# Mutating an antibody Fv against a DUF4242 protein

The target is a DUF4242 domain-containing protein from Sphingobacteriaceae.

Target sequence: MENFPELNDSQVVLLRADVNTGHILDEEFNLAINEHQKVFTLFDAAEAALLFAKEILSKNPKVECVIYKKGRTMLYHITPENVHL

Starting Fv, numbered sequentially along each chain: VH: EVQLQESGPSLVKPSQTLSLTCSVTGDSIFFSRWSWIRKFPGNKLEYMGYIGVGGTTKYHPSLKSRISITRDTSKNQHYLQLSSVTTEDTATYYCANTLGDYWGEGTLVTVSA VL: DIVLTQSPATLSVTPGDSVSLSCRASQSVEKYLHWYQQKSHESPRLLIKYASERESGIPSRFSGSGSGTDFTLSINSVETEDFGMYFCQQFSTSHTTFGGGTKLEIK

The two are predicted to dock like this:
Amino acid sequence: MENFPELNDSQVVLLRADVNTGHILDEEFNLAINEHQKVFTLFDAAEAALLFAKEILSKNPKVECVIYKKGRTMLYHITPENVHL
Amino acid sequence: EVQLQESGPSLVKPSQTLSLTCSVTGDSIFFSRWSWIRKFPGNKLEYMGYIGVGGTTKYHPSLKSRISITRDTSKNQHYLQLSSVTTEDTATYYCANTLGDYWGEGTLVTVSA
Amino acid sequence: DIVLTQSPATLSVTPGDSVSLSCRASQSVEKYLHWYQQKSHESPRLLIKYASERESGIPSRFSGSGSGTDFTLSINSVETEDFGMYFCQQFSTSHTTFGGGTKLEIK
């Protein structure tokens, strides 16, 4: 699994996990078991990441997403239970 | 390098609550699923439960009424509480990431009167 | 619960022997299975992840195979440092379980 990227003040990253197992998934929704697999998706703004997460869950109801800002602070946790809110 | 370290009391009396802390240091693993595992005398491993990236917890069914796993992401710490302990809870307790490539050193906890 | 049955419980060998350790799951776990080594007074060490992928730093004499319900850890030409306990772990559901272990000991 890759390292957490360096972010500026407006950037955020999105991370994917399988809600049934809790395992981290890469950008192709495969189990992340190697350091070369890309697990963080970078966005220039939190709003874009949030919309992207909601689209992911609309097509992949077994996935959850977490969105982090600079300093590794969680902004959003998007789950099948809260994606419509 | 990622390092995990368990801390807490090594001796707990029956009926009390066992409380342990897992401290995580290093650059690469703030976002894994965090697990607690214990090893009984006789080399049996039991997966106790985990706390996931969003704070969702899952526990072993036999422990569900007695276990709590929590975290403080600002401190990079995960916590285990196991209430109403008996001598059968005597074990070495480990914290680990869920993929299982990083384990703490383990801490022996003895439950004795 | 998914029960993992490891066999044999104890395997006594001479250094240089090649061995296979078995892990059988009570229902399919696909390839969601890890193998660990645990020596006395040490934490478990991940050897094989995802049934067949060797963890970084693990010697090439270790290999894993299988999927579904039947899994094998193979050690080609056992070395003295390999003696200890070996566990399989399934992680196909949120309720992860371990096998009972195989003790690899010197004959």

All structures and outcomes here are computed predictions, and none has been measured in an experiment.

## Round 1

Computed for VH F31->L + VH T98->D: much tighter binding, making this the reference. In CDR-H1, L31 keeps the phenylalanine's contacts with target F4, F40, Y68 and R72 and adds L15. In CDR-H3, T98 only grazes target H23, whereas D98 hydrogen-bonds to it and to the target I24 backbone. Either a better hydrophobic fit or the new polar anchor could explain the gain.

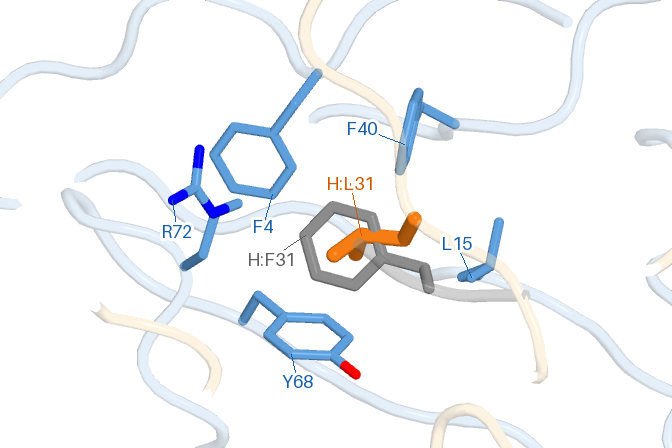
VH F31->L among target F4, L15, F40, Y68 and R72, with the old side chain gray, the new one orange and target residues blue. These views use one predicted model apiece and draw its polar contacts as dashes; a bond that most other predictions lack is treated as absent in the text.

## Round 2

Introducing VH F30->A + VL E55->N increases predicted affinity, and both are carried forward. VH position 30 trades packing against target M1 for a backbone hydrogen bond to target Y68, while VH I29 loses its contacts, suggesting that CDR-H1 resettles. VL position 55 has no stable contact before or after.

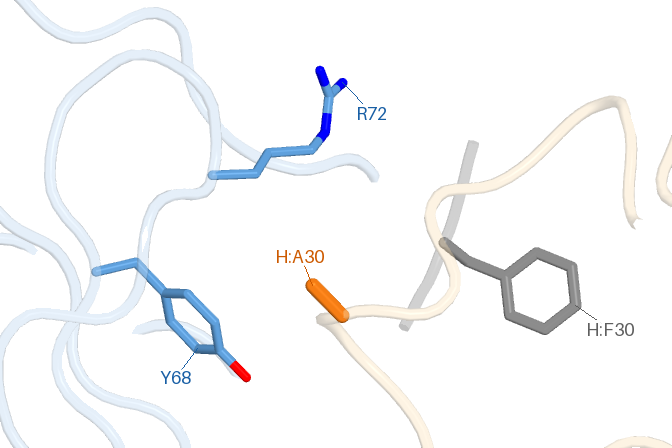
VH F30->A near target Y68 and R72, with the old binder overlaid on the new pose.

## Round 3

Introduce VH G54->S + VL E53->S and the prediction is a large decline in binding. The reference stands. VH S54 rests against target H77, which the glycine only brushes, and VL S53 loses the glutamate's hydrogen bond to target N34. This part of CDR-H2 may tolerate a side chain poorly.

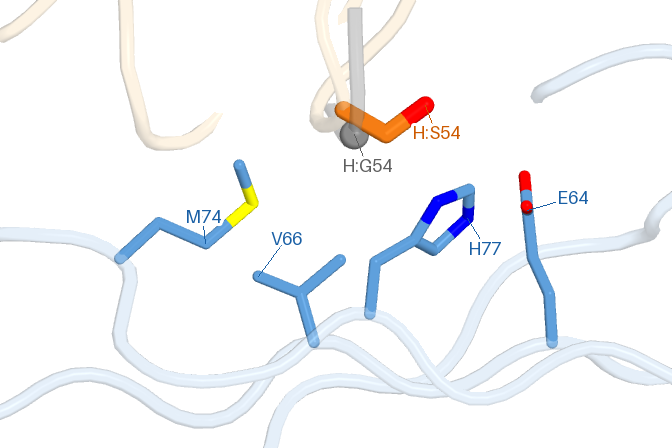
VH G54->S beside target E64, V66, M74 and H77.

## Round 4

VH S32->N + VH R33->K gives tighter computed binding and becomes the reference. VH N32 packs against target I24, which serine scarcely reaches. VH K33 keeps the arginine's hydrogen bonds to target H23 and the T21 backbone. VH V53 also gains contact with target I24, so closer packing around that residue is a plausible cause.

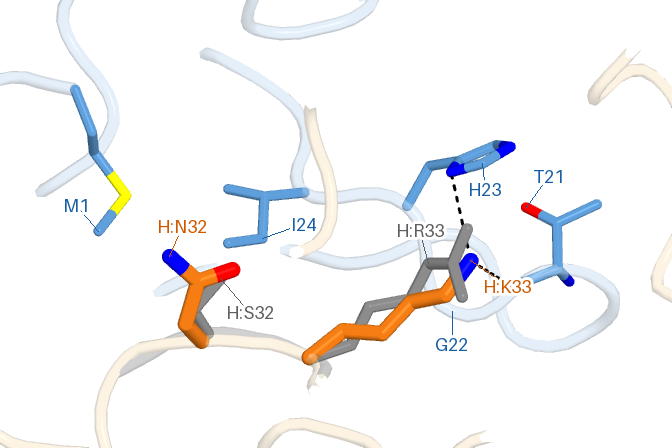
VH S32->N + VH R33->K along target T21, G22, H23 and I24.

## Round 5

Introducing VH T56->S + VL E53->T leaves predicted affinity about the same, and neither is kept. VH position 56 stays on the fringe of target H77. VL T53 still contacts target I33, but the hydrogen bonds from VL E53 and K49 to target N34 disappear. They seem dispensable, which points suspicion in round 3 toward VH G54->S.

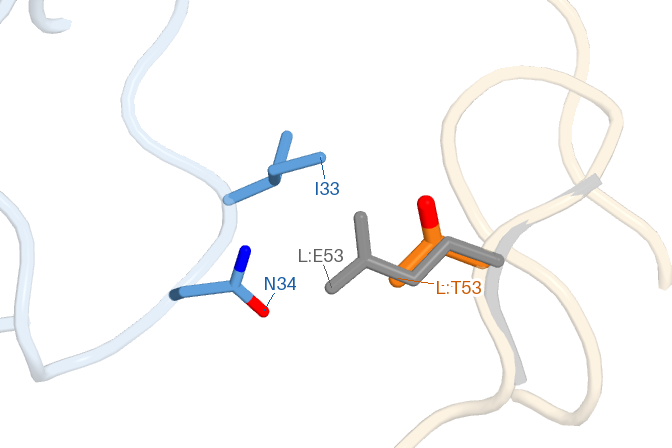
VL E53->T next to target I33 and N34.

## Round 6

Introduce VH Y50->F + VL S92->G and modelled binding hardly shifts, so the reference stays. Without its hydroxyl, VH F50 still lies against target T21 and G22 but cannot hydrogen-bond to the G22 backbone. VH K33 loses its bond to target H23, while VH K58 gains one to target N20, perhaps in compensation. VL position 92 remains peripheral.

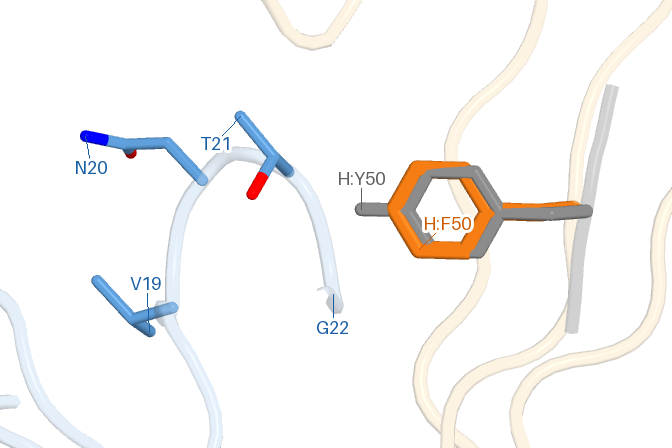
VH Y50->F beside target V19, N20, T21 and G22.

## Round 7

Computed for VH D98->Y + VL F91->Y: much weaker binding, and the pair is dropped. VH Y98 reaches target I24 and the A32 backbone but gives up the aspartate's hydrogen bonds to target H23 and the I24 backbone. VL Y91 preserves the phenylalanine's contacts, so swapping a compact carboxylate for a bulky ring is the likelier cause.

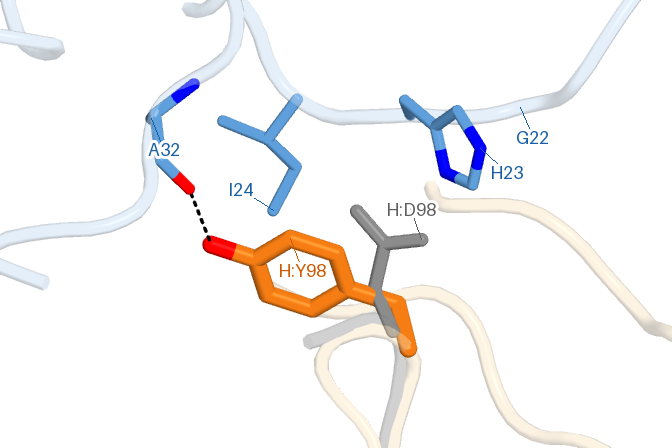
VH D98->Y with target G22, H23, I24 and A32.

## Round 8

Introducing VH A30->T + VL L33->F leaves expected affinity essentially unchanged, and the reference holds. VH T30 retains the backbone hydrogen bond to target Y68 and adds a bond to the target R72 backbone, with no evident benefit. VL position 33 makes no lasting contact in either form.

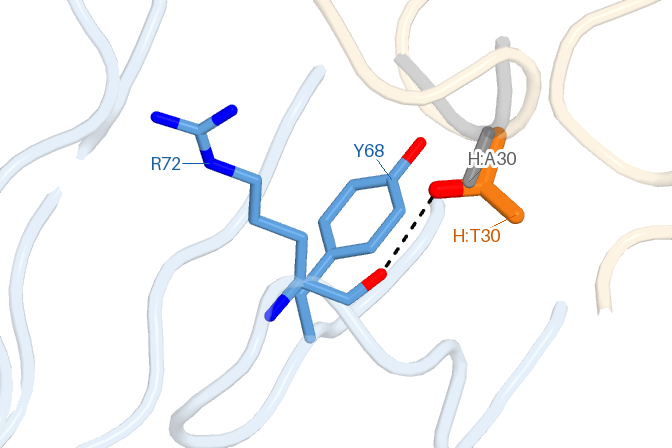
VH A30->T near target Y68 and R72.

## Round 9

Introduce VL Y50->F + VL F91->N and predicted binding declines, so neither is adopted. VL F50 keeps the tyrosine's packing against target L31 and I33. VL N91 gains a hydrogen bond to target H23 but loses target L31, and VH K33 no longer bonds to H23. The extra polar contact apparently cannot replace the ring's nonpolar surface.

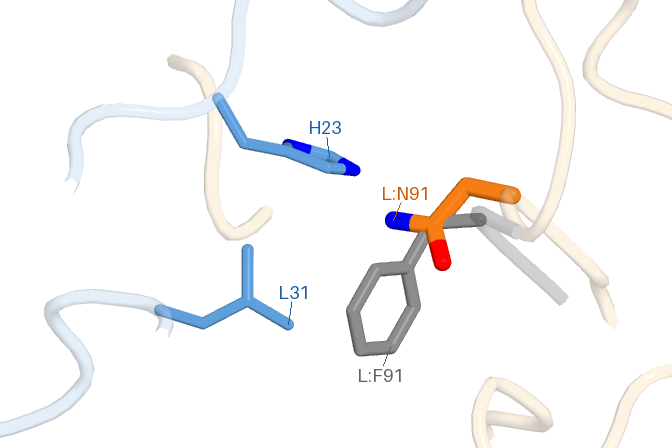
VL F91->N beside target H23 and L31.

## Round 10

VH L31->T + VH D98->Y gives far weaker computed binding and is discarded. The variant cannot be placed reliably on the target, so its contacts are unknown. In the reference, VH L31 sits among the target's aromatic rings and VH D98 holds target H23 and I24. Disturbing both sites may leave too little anchorage.

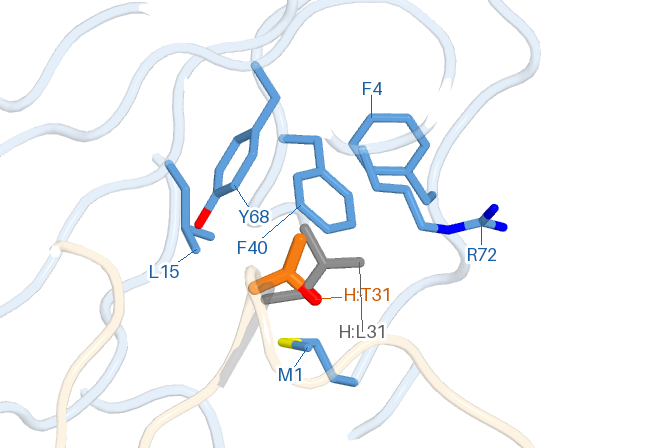
VH L31->T overlaid on the reference pose, near target F4, L15, F40, Y68 and R72.

## Round 11

Introducing VL E53->T + VL S94->A has little effect on predicted affinity, and the reference is retained. As in round 5, packing against target I33 survives while the hydrogen bonds to target N34 go. VL position 94 only skims target N20 and T21 with either side chain.

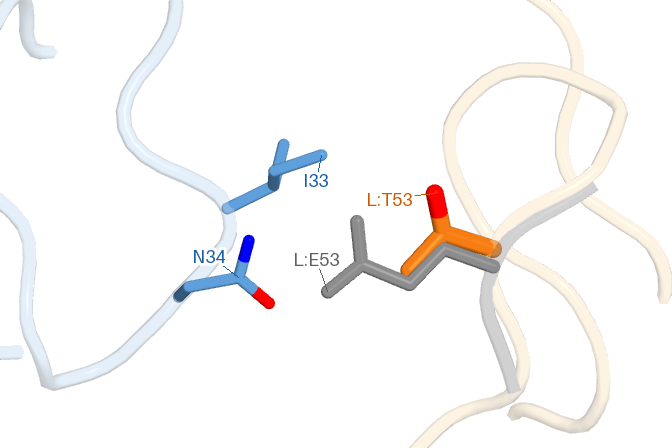
VL E53->T with target I33 and N34.

## Round 12

Introduce VH D98->V + VH L99->R and modelled binding falls steeply, leaving the reference in place. No dependable pose emerges. On chemical grounds, valine cannot reproduce the aspartate's side-chain hydrogen bonding, and arginine puts a charge where leucine meets the hydrophobic target I33.

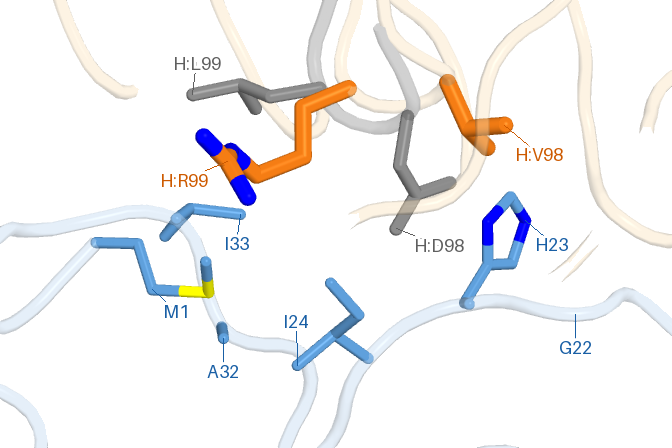
VH D98->V + VH L99->R overlaid on the reference pose, near target H23, I24, A32 and I33.

## Round 13

Computed for VH G54->Y + VL T93->I: much weaker binding, and both are set aside. The variant's placement is too uncertain to read contacts from. In the reference, the VH G54 backbone hydrogen-bonds to target H77, while VL T93 hardly reaches target T21. Together with round 3, this suggests that CDR-H2 needs glycine's small size or backbone freedom.

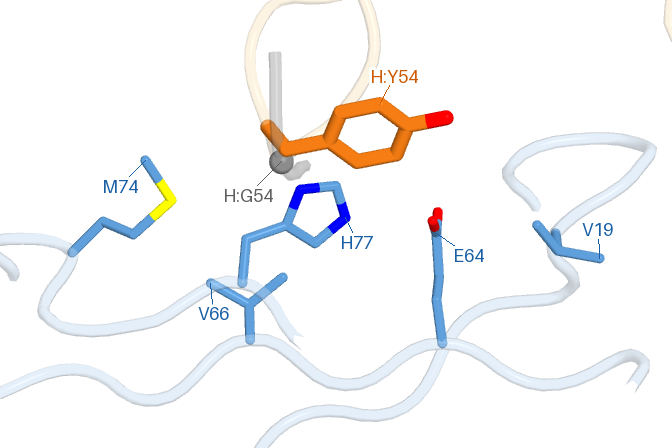
VH G54->Y near target V19, E64, V66, M74 and H77.

## Round 14

Introducing VH N32->S + VL T93->H lowers predicted affinity, so the reference stands. With serine restored, both VH position 32 and VH V53 lose their packing against target I24, reversing contacts gained in round 4. VL H93 is as marginal to target T21 as threonine, so the VH mutation is the more probable cause.

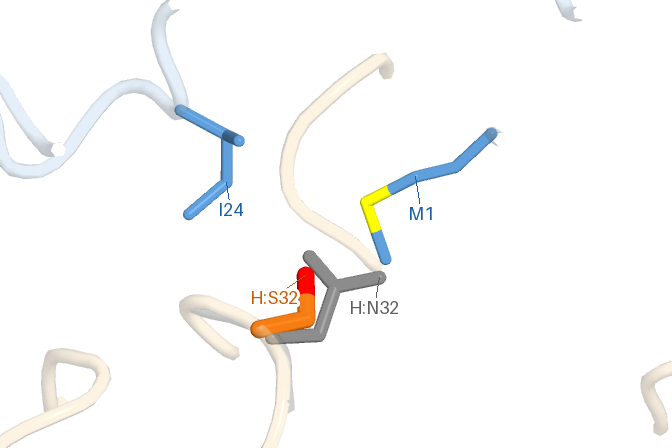
VH N32->S beside target M1 and I24.

## Round 15

Introduce VH A30->T + VL S94->A and the model shows no real shift in binding. Neither is kept. VH T30 again adds a hydrogen bond to the target R72 backbone, and VL A94 remains at the rim. The new bond may only repay the cost of stripping water from the hydroxyl.

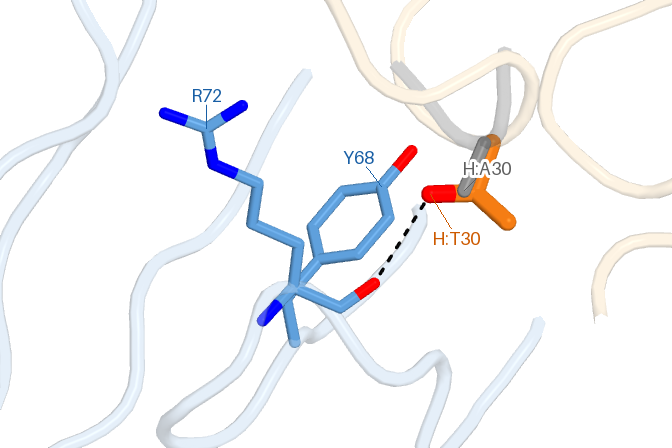
VH A30->T with target Y68 and R72.

## Round 16

VH D98->G + VL K49->E gives weaker computed binding and is not carried forward. VH G98 loses the aspartate's hold on target H23 and I24. In the VL framework, E49 merely brushes target I33, whereas lysine packs against it and hydrogen-bonds to its backbone and to target N34. Either loss could contribute.

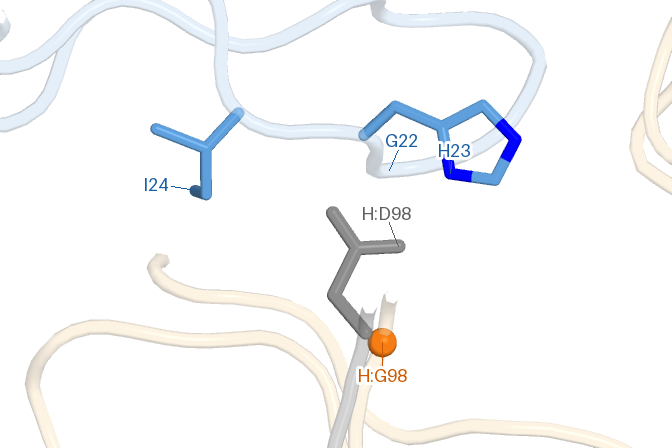
VH D98->G beside target G22, H23 and I24.

## Round 17

Introducing VL S92->A + VL T93->D leaves expected affinity about level, and the reference stays. Both CDR-L3 positions have only glancing contact with target T21 before and after, which probably explains why even a new charge is tolerated.

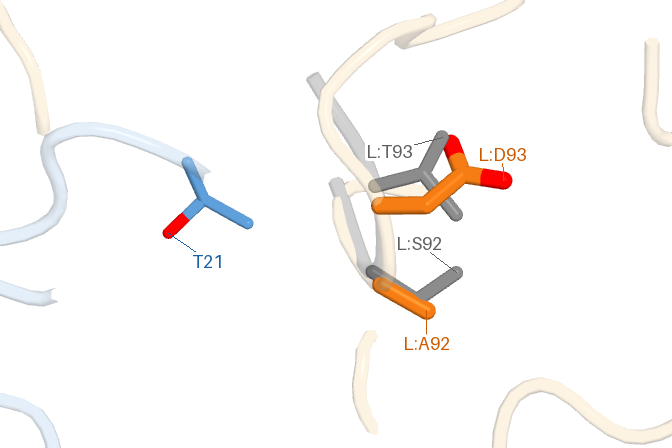
VL S92->A + VL T93->D near target T21.

## Round 18

Introduce VH L99->M + VL F91->T and predicted binding drops sharply, so the pair is rejected. VH M99 still contacts target I33. VL T91 keeps its contacts with target H23 but loses target L31, as asparagine does in round 9. This again suggests that the ring matters, although methionine may share the cost.

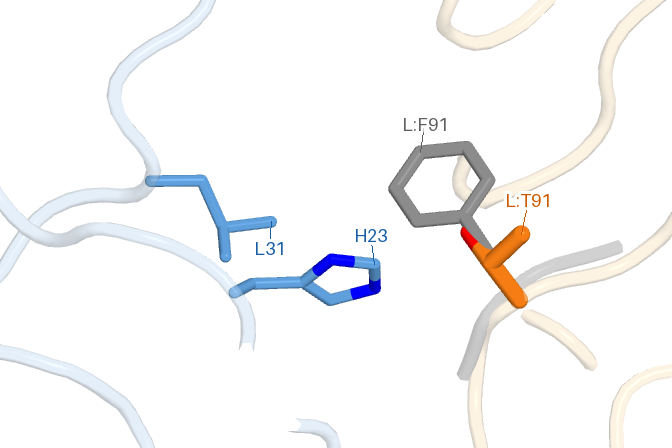
VL F91->T beside target H23 and L31.

## The final design

The best design is the reference from round 4, predicted to bind far better than the start. It carries VH F30->A + VH F31->L + VH S32->N + VH R33->K + VH T98->D + VL E55->N.

Final sequence: VH: EVQLQESGPSLVKPSQTLSLTCSVTGDSIALNKWSWIRKFPGNKLEYMGYIGVGGTTKYHPSLKSRISITRDTSKNQHYLQLSSVTTEDTATYYCANDLGDYWGEGTLVTVSA VL: DIVLTQSPATLSVTPGDSVSLSCRASQSVEKYLHWYQQKSHESPRLLIKYASERNSGIPSRFSGSGSGTDFTLSINSVETEDFGMYFCQQFSTSHTTFGGGTKLEIK

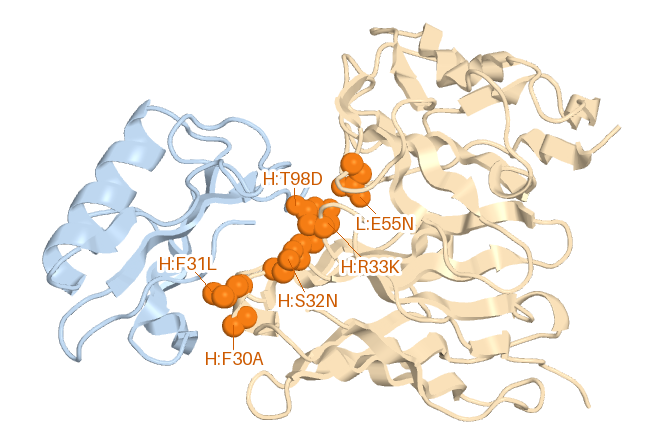
The final complex, with the target pale blue, the binder pale orange and side chains that differ from the start as orange spheres.

## What this target wants

Every round pairs mutations, so preferences at single positions are inferences. The predictions favor compact polar contacts along target T21 to I24: aspartate at VH 98 bonding to H23 and the I24 backbone, lysine at VH 33 bonding to H23 and the T21 backbone, and asparagine at VH 32 resting against I24.

Around this stretch they favor nonpolar packing. That means leucine at VH 31 among target F4, F40 and Y68, with a small neighbor at VH 30, an aromatic ring at VL 91 spanning target H23 and L31, and VH L99 and VL Y50 against target I33. Glycine is preferred at VH 54, beside target H77.

The predictions argue against replacing VH D98, adding a side chain at VH 54, or putting a small polar residue at VL 91. Modest changes at VH 56 and VL 92 to 94 make little computed difference, and neither do peripheral hydrogen bonds to target N34 or R72.